The surface covered by the antibody Fv lay on a DUF3253 domain-containing protein from Camelimonas, and was assembled from helical segments, strands and the loops around them. All structures and outcomes described here were computed rather than measured, so the effects on binding, however plausible, remain predictions.

The target sequence was: MQRRRGVGVHLGLEEAARALLRAAGEGELVDPAVIARAVGGEKPEGWGPLMQPLRLALVKLAHDGSVIIYRKGTPADPDTFRGLYKVGRGPNFDVWEI

The starting design was: VH: EVKLLESGGGLVQPGGSQKLSCAASGFTFSTYILSWVRQAPGKGLEWIGEINTDGSKSNYTPSLKDKFIISRDNAKNTLYLQMSKVRSEDTALYYCARTHMFAMDYWGQGTTLTVSS VL: DIVMTQAAFSNPVTLGTSASISCRSSKSVLEINGTQYLYWYLQKPGQSPQLLIYQGPNRFSGVPDRFSSSGSGTDFTLRISRVEAEDVGVYYCAQLVKGRFTFGGGTKLEIK

Computed backbone of the complex, before any changes:
């Protein structure tokens, strides 16, 4: 049984992020809304509220180097970035699994 | 101002154990990966390993992973290196370093471990 | 295993001229979306290492623009224009792959 993550009762925002980044492959960027829809469904009422908790989860993953936050194709500092972003695998992706 | 200060070095007998500390200040300790690097006398830099932000996981140079344990106490802003069964080749200057954006950007002054014969 | 190779000594240089320090990796340096995980560190005599260049050509905060890195794949060069006396020390290249840093053996910059 997967453990729920983020704000509220949503399962596994961090787990969904890892799964989608794993499926996309090294070097590929994923839109955070795609991750949110994987958890909250295709309707905006389901995935829209997940966007802020997902951002926090992705910032946590970025601090461990598991993901990289990208702005306009360039890596961004997880502590200061603003605006639209995508995420990709970081150099520590799957390093911390134990 | 980011500061890292190692301590706990000194003279140790072969086969002994030692625990090094690294006291950190000037940044939010719990959001950074931290690393240990050593430098044997007259030699280059050797990366030992790193620990993730909450201290739950570590990653080591494979030849060193059974000898060294990296830990951290985020409440005390302190990084540790536990060494066991030390040998003469473990004599070195031991540095801690902070990792930001995948770069070891700030380093301490180092603490020297000397393993006697 | 990855090996980073540097000559132990640079050719001695005259103050104010340029120096080049080479680094070769046994395998291509990790590149993700145009970011090369290659680094340069300087260790001045009696001091801790300091970061000069990170993730390819990027200079760390406070590093003068007379330091630059170029190269790709397995071959990289640190160029120092207008060498100053305080540039004396050992220069290490390094790479990050799968959570591990690997350092080169270091190259000592010598002034004539």
């Amino acid at each position: 049984m997967q453990r729920r993550r983020g704000v509220g009762v949503h399962l596994g925002l961090e787990e969904a992020a890892r799964a989608l980044l794993r499926a996309a492959g090294e070097g590929e960027l994923v839109d955070p809304a795609v991750i949110a829809r994987a958890v909250g469904g295709e309707k905006p009422e389901g995935w829209g509220p997940l966007m802020q908790p997902l951002r926090l989860a992705l910032v946590k993953l970025a601090h461990d180097g598991s993901v990289i936050i990208y702005r306009k194709g360039t890596p961004a500092d997880p502590d200061t970035f603003r605006g639209l972003y995508k995420v990709g695998r970081g150099p520590n992706f799957d390093v911390w699994e134990i | 101002e980011v500061k890292l200060l190692e301590s706990g070095g000194g003279l140790v007998q072969p086969g002994g154990s030692q625990k090094l500390s690294c006291a950190a200040s000037g940044f939010t300790f719990s959001t950074y990966i931290l690393s240990w690097v050593r430098q044997a006398p007259g030699k280059g830099l050797e990366w030992i390993g790193e620990i993730n932000t909450d201290g739950s996981k570590s990653n080591y140079t494979p030849s060193l992973k059974d000898k060294f344990i990296i830990s951290r106490d985020n409440a005390k802003n302190t990084l540790y290196l536990q060494m066991s069964k030390v040998r003469s080749e473990d004599t070195a200057l031991y540095y801690c370093a902070r990792t930001h954006m995948f770069a070891m950007d700030y380093w301490g002054q180092g603490t020297t471990l000397t393993v006697s014969s | 295993d990855i090996v980073m190779t540097q000559a132990a000594f640079s050719n001695p240089v005259t103050l104010g001229t340029s120096a080049s320090i080479s680094c070769r990796s046994s395998k291509s340096v990790l590149e993700i979306n145009g970011t090369q995980y290659l680094y340069w560190y300087l260790q001045k005599p009696g001091q801790s290492p300091q970061l000069l260049i990170y993730q390819g050509p990027n200079r760390f905060s406070g590093v003068p623009d007379r330091f630059s890195s170029s190269g790709s794949g397995t071959d990289f060069t640190l160029r120092i224009s207008r060498v100053e006396a305080e540039d004396v020390g050992v220069y290490y290249c390094a790479q990050l792959v799968k959570g591990r840093f690997t350092f080169g053996g270091g190259t000592k910059l010598e002034i004539k």

Residues were numbered sequentially along each chain, not by an antibody scheme, and those labelled heavy or light belong to the binder. At the outset, heavy CDR-H1 and CDR-H2 covered the target's helical His63, Asp64 and Trp96, while CDR-H3 reached its Gly65, Ile68, Ala76, Asp77 and Pro91. The light chain also rested on Pro91 and extended to the target's Gly27 and Tyr70. The starting design served as the current lead until a variant surpassed it.

The first step, serine in place of heavy Ile33 and arginine in place of light Lys98, was predicted to reduce affinity. The isoleucine, in CDR-H1, had packed against the target's Asp64 and Trp96, whereas the lysine, in CDR-L3, only grazed Pro91 and Val95. The variant could not be placed reliably on the target. Small, polar serine may have left the tryptophan poorly covered, but the two edits could not be separated, and neither was kept.

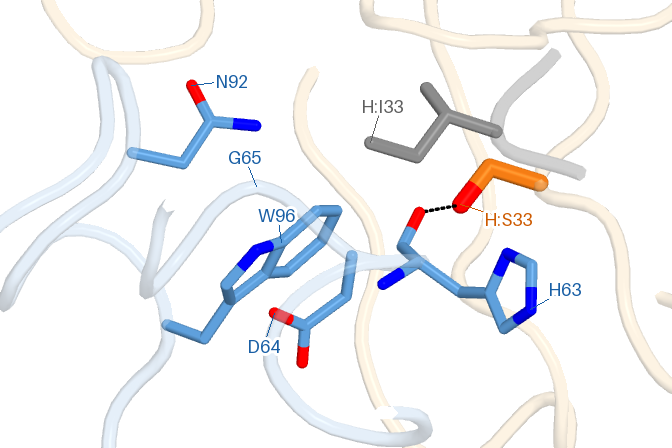
Serine (new, orange) in place of heavy Ile33 (old, gray), with target residues including Asp64 and Trp96 in blue. Here and below, any dashes link polar atoms that lie close in one sampled model; a bond that most other predictions lack is treated as absent in the text.

With threonine in place of heavy Ser56, predicted binding paralleled that of the current lead. This CDR-H2 serine had only brushed the target's Ile98, and threonine made no lasting contact. An extra methyl group at the rim apparently mattered little, and serine stayed.

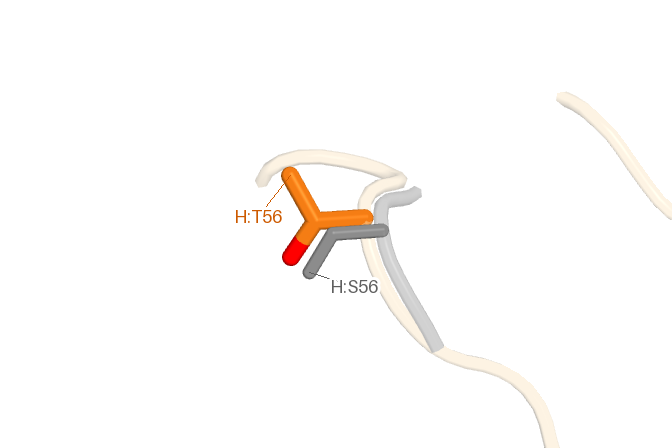
Threonine in place of heavy Ser56, with no target residue near enough to be drawn.

Leucine in place of heavy Ile51, together with glutamate in place of light Tyr37, brought a decline in computed affinity. The isoleucine had scarcely reached the target's Trp96, but the CDR-L1 tyrosine had packed on Pro91. No dependable model of the new complex emerged. Aromatic rings sit well against proline, so a carboxylate there was the likelier, though unproven, cause. Both edits were dropped.

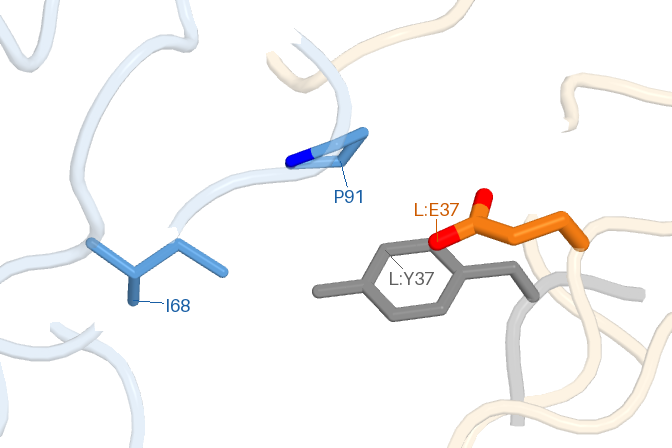
Glutamate in place of light Tyr37, near the target's Ile68 and Pro91.

For aspartate in place of light Asn33 and lysine in place of light Gly99, the predicted change in binding was a decrease. The CDR-L1 asparagine had hydrogen-bonded to the target's Tyr70 and Gly27 backbone. Aspartate, which lacks the amide's hydrogen donor, lost both bonds and merely skimmed Ile68 and Tyr70. In CDR-L3, lysine packed on Val95, where glycine had lain lightly against Pro91, Asn92 and Val95. Light Ile32 gained contact with the target's Glu26, but light Leu96 left Pro91. The pair was set aside.

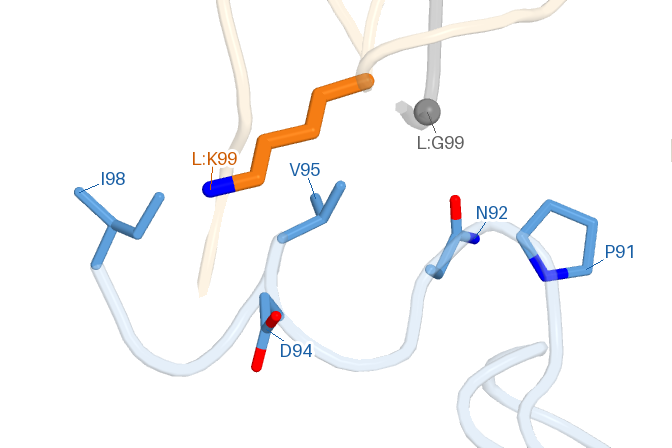
Lysine in place of light Gly99, beside the target's Pro91, Asn92 and Val95.

Phenylalanine in place of heavy Ile33, combined with arginine in place of light Gly99, was predicted to reduce affinity sharply. Both edits added bulk, one against the target's Asp64 and Trp96, the other beside Pro91, Asn92 and Val95. Crowding was a reasonable inference, although the complex was too uncertain to show it, and the current lead stood.

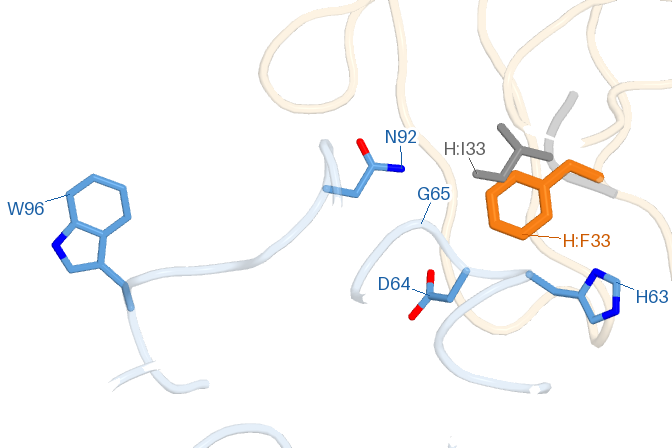
Phenylalanine in place of heavy Ile33, with the target's His63, Asp64 and Trp96.

A variant with arginine in place of light Asn33 and tryptophan in place of light Phe101 outperformed the current lead in predicted binding. Arginine kept the hydrogen bond to the target's Gly27 backbone and the packing on Gly27 and Tyr70, and its longer chain also reached Leu29. The hydrogen bond to Tyr70 was lost, as was one between heavy His100 and the target's Asp77. Neither aromatic residue at light 101 touched the target steadily, though an indirect effect remained possible. Both edits were carried forward.

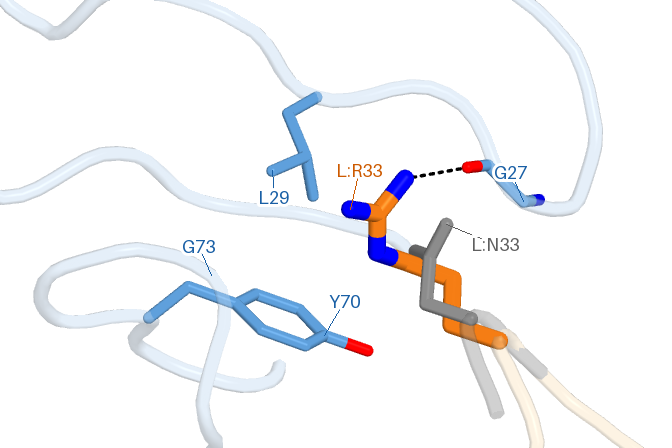
Arginine in place of light Asn33, with the target's Gly27, Leu29 and Tyr70.

Modelled affinity declined with threonine in place of heavy Ser58 and glycine in place of heavy Met101. Threonine retained serine's backbone hydrogen bond to the target's Glu97, but glycine gave up the methionine's packing on Asp77. Losing that side chain, and perhaps loosening CDR-H3, may have outweighed a new backbone bond from light Gly99 to the target's Pro91. Neither edit was adopted.

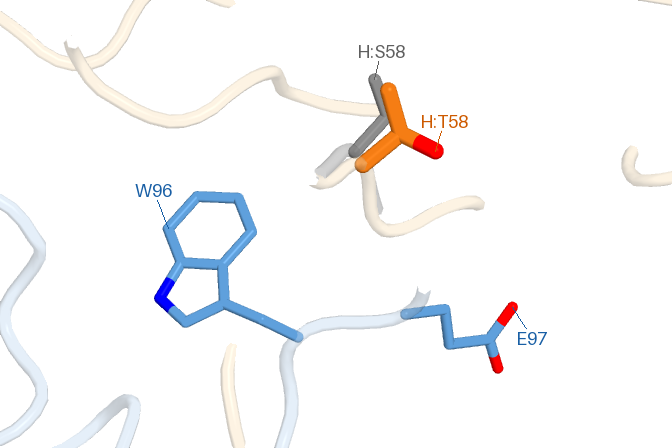
Threonine in place of heavy Ser58, alongside the target's Trp96 and Glu97.

Tryptophan in place of light Gly99, tried alone, decreased predicted binding. The indole packed on the target's Asn92, Val95 and Trp96, where glycine had made only glancing contact, so added contact did not explain the result. As lysine and arginine had also appeared in poorer variants, CDR-L3 may have needed glycine's small size or backbone freedom. Glycine remained.

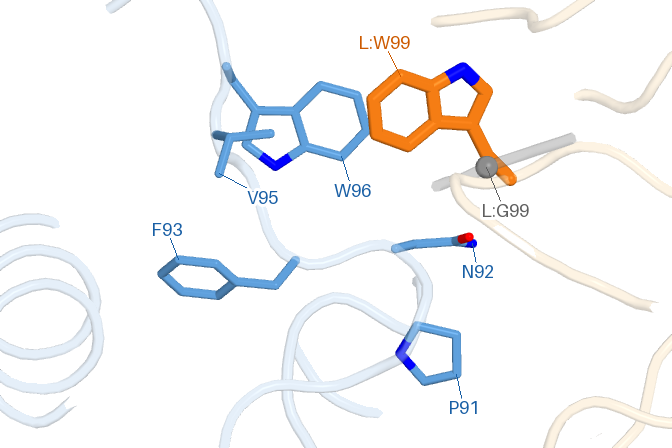
Tryptophan in place of light Gly99, among the target's Asn92, Val95 and Trp96.

Leucine in place of light Arg33 was predicted to preserve affinity. It lost contact with the target's Gly27, hydrogen bond included, but still packed on Leu29 and Tyr70. Elsewhere, heavy Asn59 reached the target's Val95 and light Gly99 bonded to the Pro91 backbone, while light Leu30 left Pro91. Covering Leu29 and Tyr70 thus seemed more important than positive charge. Arginine was retained.

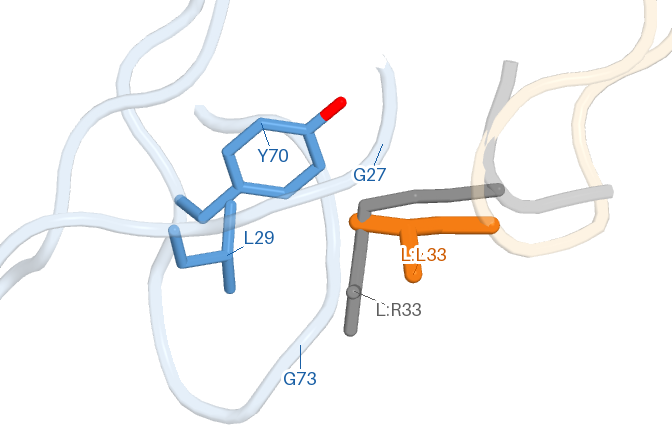
Leucine in place of light Arg33, with the target's Gly27, Leu29 and Tyr70.

With glutamine in place of light Arg33 and phenylalanine in place of light Tyr37, computed binding again matched the current lead. Glutamine kept the bond to the target's Gly27 and the packing on Leu29 and Tyr70. Phenylalanine stayed on Pro91 and added Ile68, suggesting that the tyrosine hydroxyl was dispensable. Heavy-chain gains at the target's Pro75, Asp77 and Val95 came with the loss of light Leu30 from Pro91, and the pair was not taken up.

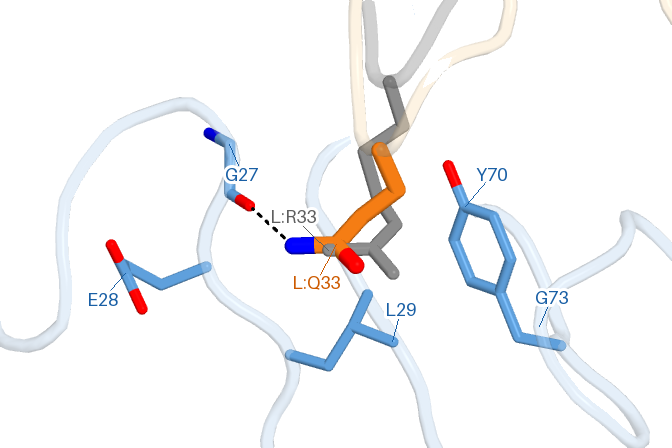
Glutamine in place of light Arg33, near the target's Gly27, Leu29 and Tyr70.

Serine in place of heavy Asn59 produced no clear departure in predicted affinity. The CDR-H2 asparagine had packed on the target's Trp96 and hydrogen-bonded to the Glu97 backbone, whereas serine only just reached Trp96. Those contacts apparently contributed little, although asparagine stayed.

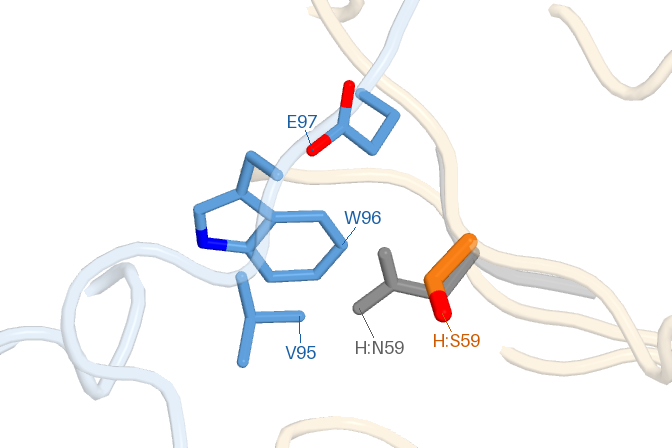
Serine in place of heavy Asn59, beside the target's Val95, Trp96 and Glu97.

Alanine in place of heavy Ser58, with aspartate in place of light Val97, increased predicted binding. Alanine exchanged the backbone bond to the target's Glu97 for a faint contact with Trp96, and heavy Asn59 gained packing on Val95. Light 97, in CDR-L3, had no stable target contact before or after. These changes offered no clear explanation, and the two edits entered the current lead together.

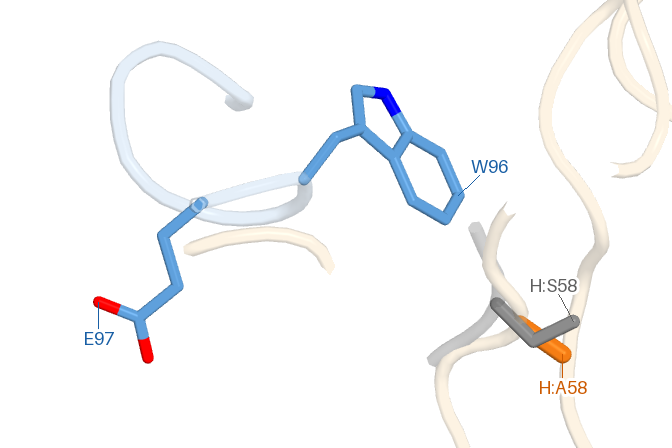
Alanine in place of heavy Ser58, next to the target's Trp96 and Glu97.

Threonine in place of heavy Lys57 and glutamate in place of light Ile32 were expected to leave affinity about the same. Threonine packed on the target's Trp96 as lysine had. Glutamate traded packing on Pro91 for a hydrogen bond to the Gly27 backbone, but approached the like-charged Glu26. Light Leu30 and Arg33 also lost packing on the target's Pro91 and Gly27, respectively. Gains and losses may have cancelled, and neither edit was kept.

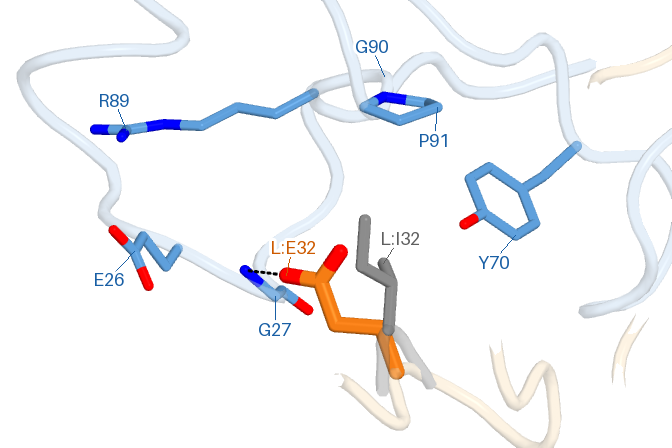
Glutamate in place of light Ile32, with the target's Glu26, Gly27 and Pro91.

The variant with asparagine in place of heavy Phe102 surpassed the current lead in modelled binding. The CDR-H3 phenylalanine had packed on the target's Gly65, Ile68 and Pro91, and asparagine kept only Pro91. However, heavy Met101 now reached the target's Pro78, and light Lys98 formed a backbone hydrogen bond with Pro91. The smaller residue may have let neighbouring loops settle closer, and it was carried forward.

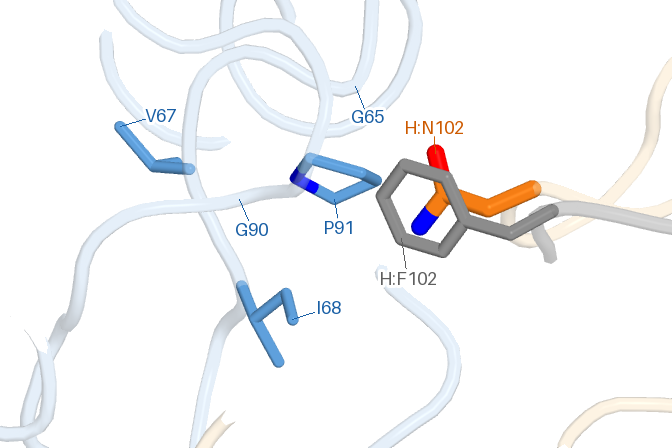
Asparagine in place of heavy Phe102, with the target's Gly65, Ile68 and Pro91.

Computed affinity showed little departure with threonine in place of light Glu31 and isoleucine in place of light Leu96. Neither residue at light 31 engaged the target. Isoleucine only grazed the target's Pro91 and Asn92, where leucine had packed on Pro91, and the backbone bonds of light Lys98 and Gly99 to those two residues disappeared. The contacts did not explain why these losses cost so little. The current lead was unchanged.

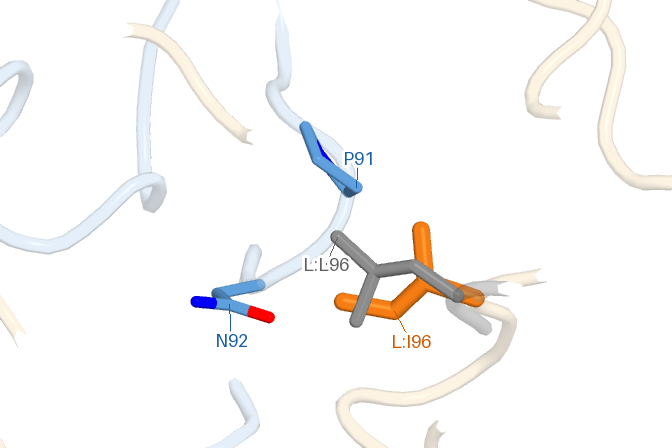
Isoleucine in place of light Leu96, beside the target's Pro91 and Asn92.

For phenylalanine in place of heavy Ile33 and glutamine in place of heavy Met101, the prediction was a large decrease in binding. Phenylalanine still packed on the target's Asp64 and Trp96, while glutamine kept Asp77 but lost methionine's contacts with Ala76 and Pro78. Both variants carrying this phenylalanine fared far worse, suggesting a poor fit, though it was never tested alone. Both edits were discarded.

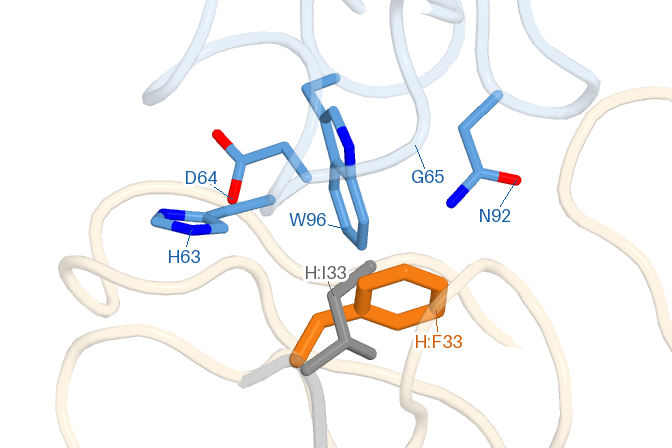
Phenylalanine in place of heavy Ile33, near the target's Asp64, Gly65 and Trp96.

The best design overall carried heavy Ala58 and Asn102 with light Arg33, Asp97 and Trp101. Its interface was modelled with confidence, and it was predicted to bind far better than the starting design.

Its sequence was: VH: EVKLLESGGGLVQPGGSQKLSCAASGFTFSTYILSWVRQAPGKGLEWIGEINTDGSKANYTPSLKDKFIISRDNAKNTLYLQMSKVRSEDTALYYCARTHMNAMDYWGQGTTLTVSS VL: DIVMTQAAFSNPVTLGTSASISCRSSKSVLEIRGTQYLYWYLQKPGQSPQLLIYQGPNRFSGVPDRFSSSGSGTDFTLRISRVEAEDVGVYYCAQLDKGRWTFGGGTKLEIK

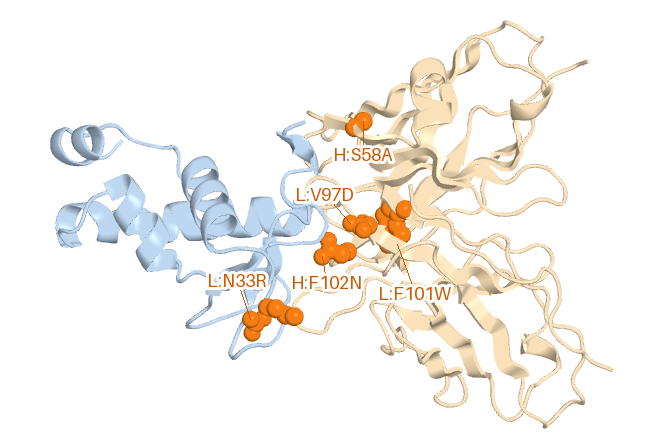
The whole final complex, with the target pale blue, the binder pale orange and side chains differing from the start as orange spheres.

The predictions favored a binder that enclosed the target's Trp96 and Pro91. Trp96 was held by heavy Ile33 and CDR-H2, with heavy Thr31 and Thr53 on the adjacent His63 and Asp64. A medium aliphatic side chain appeared to suit heavy 33. Pro91 was surrounded by light Leu30, Ile32, Leu96 and an aromatic ring at light 37, with asparagine preferred to phenylalanine at heavy 102 and glycine preferred at light 99. On the flanks, the models favored methionine at heavy 101 against the target's Ala76 to Pro78, and a light 33 side chain able to cover Leu29 and Tyr70, whether arginine, glutamine or leucine.

The clearest feature to avoid was bulk at light 99. On the weaker evidence of paired edits, the predictions also disfavored serine or phenylalanine at heavy 33, glycine or glutamine at heavy 101, and acidic residues at light 33 or 37.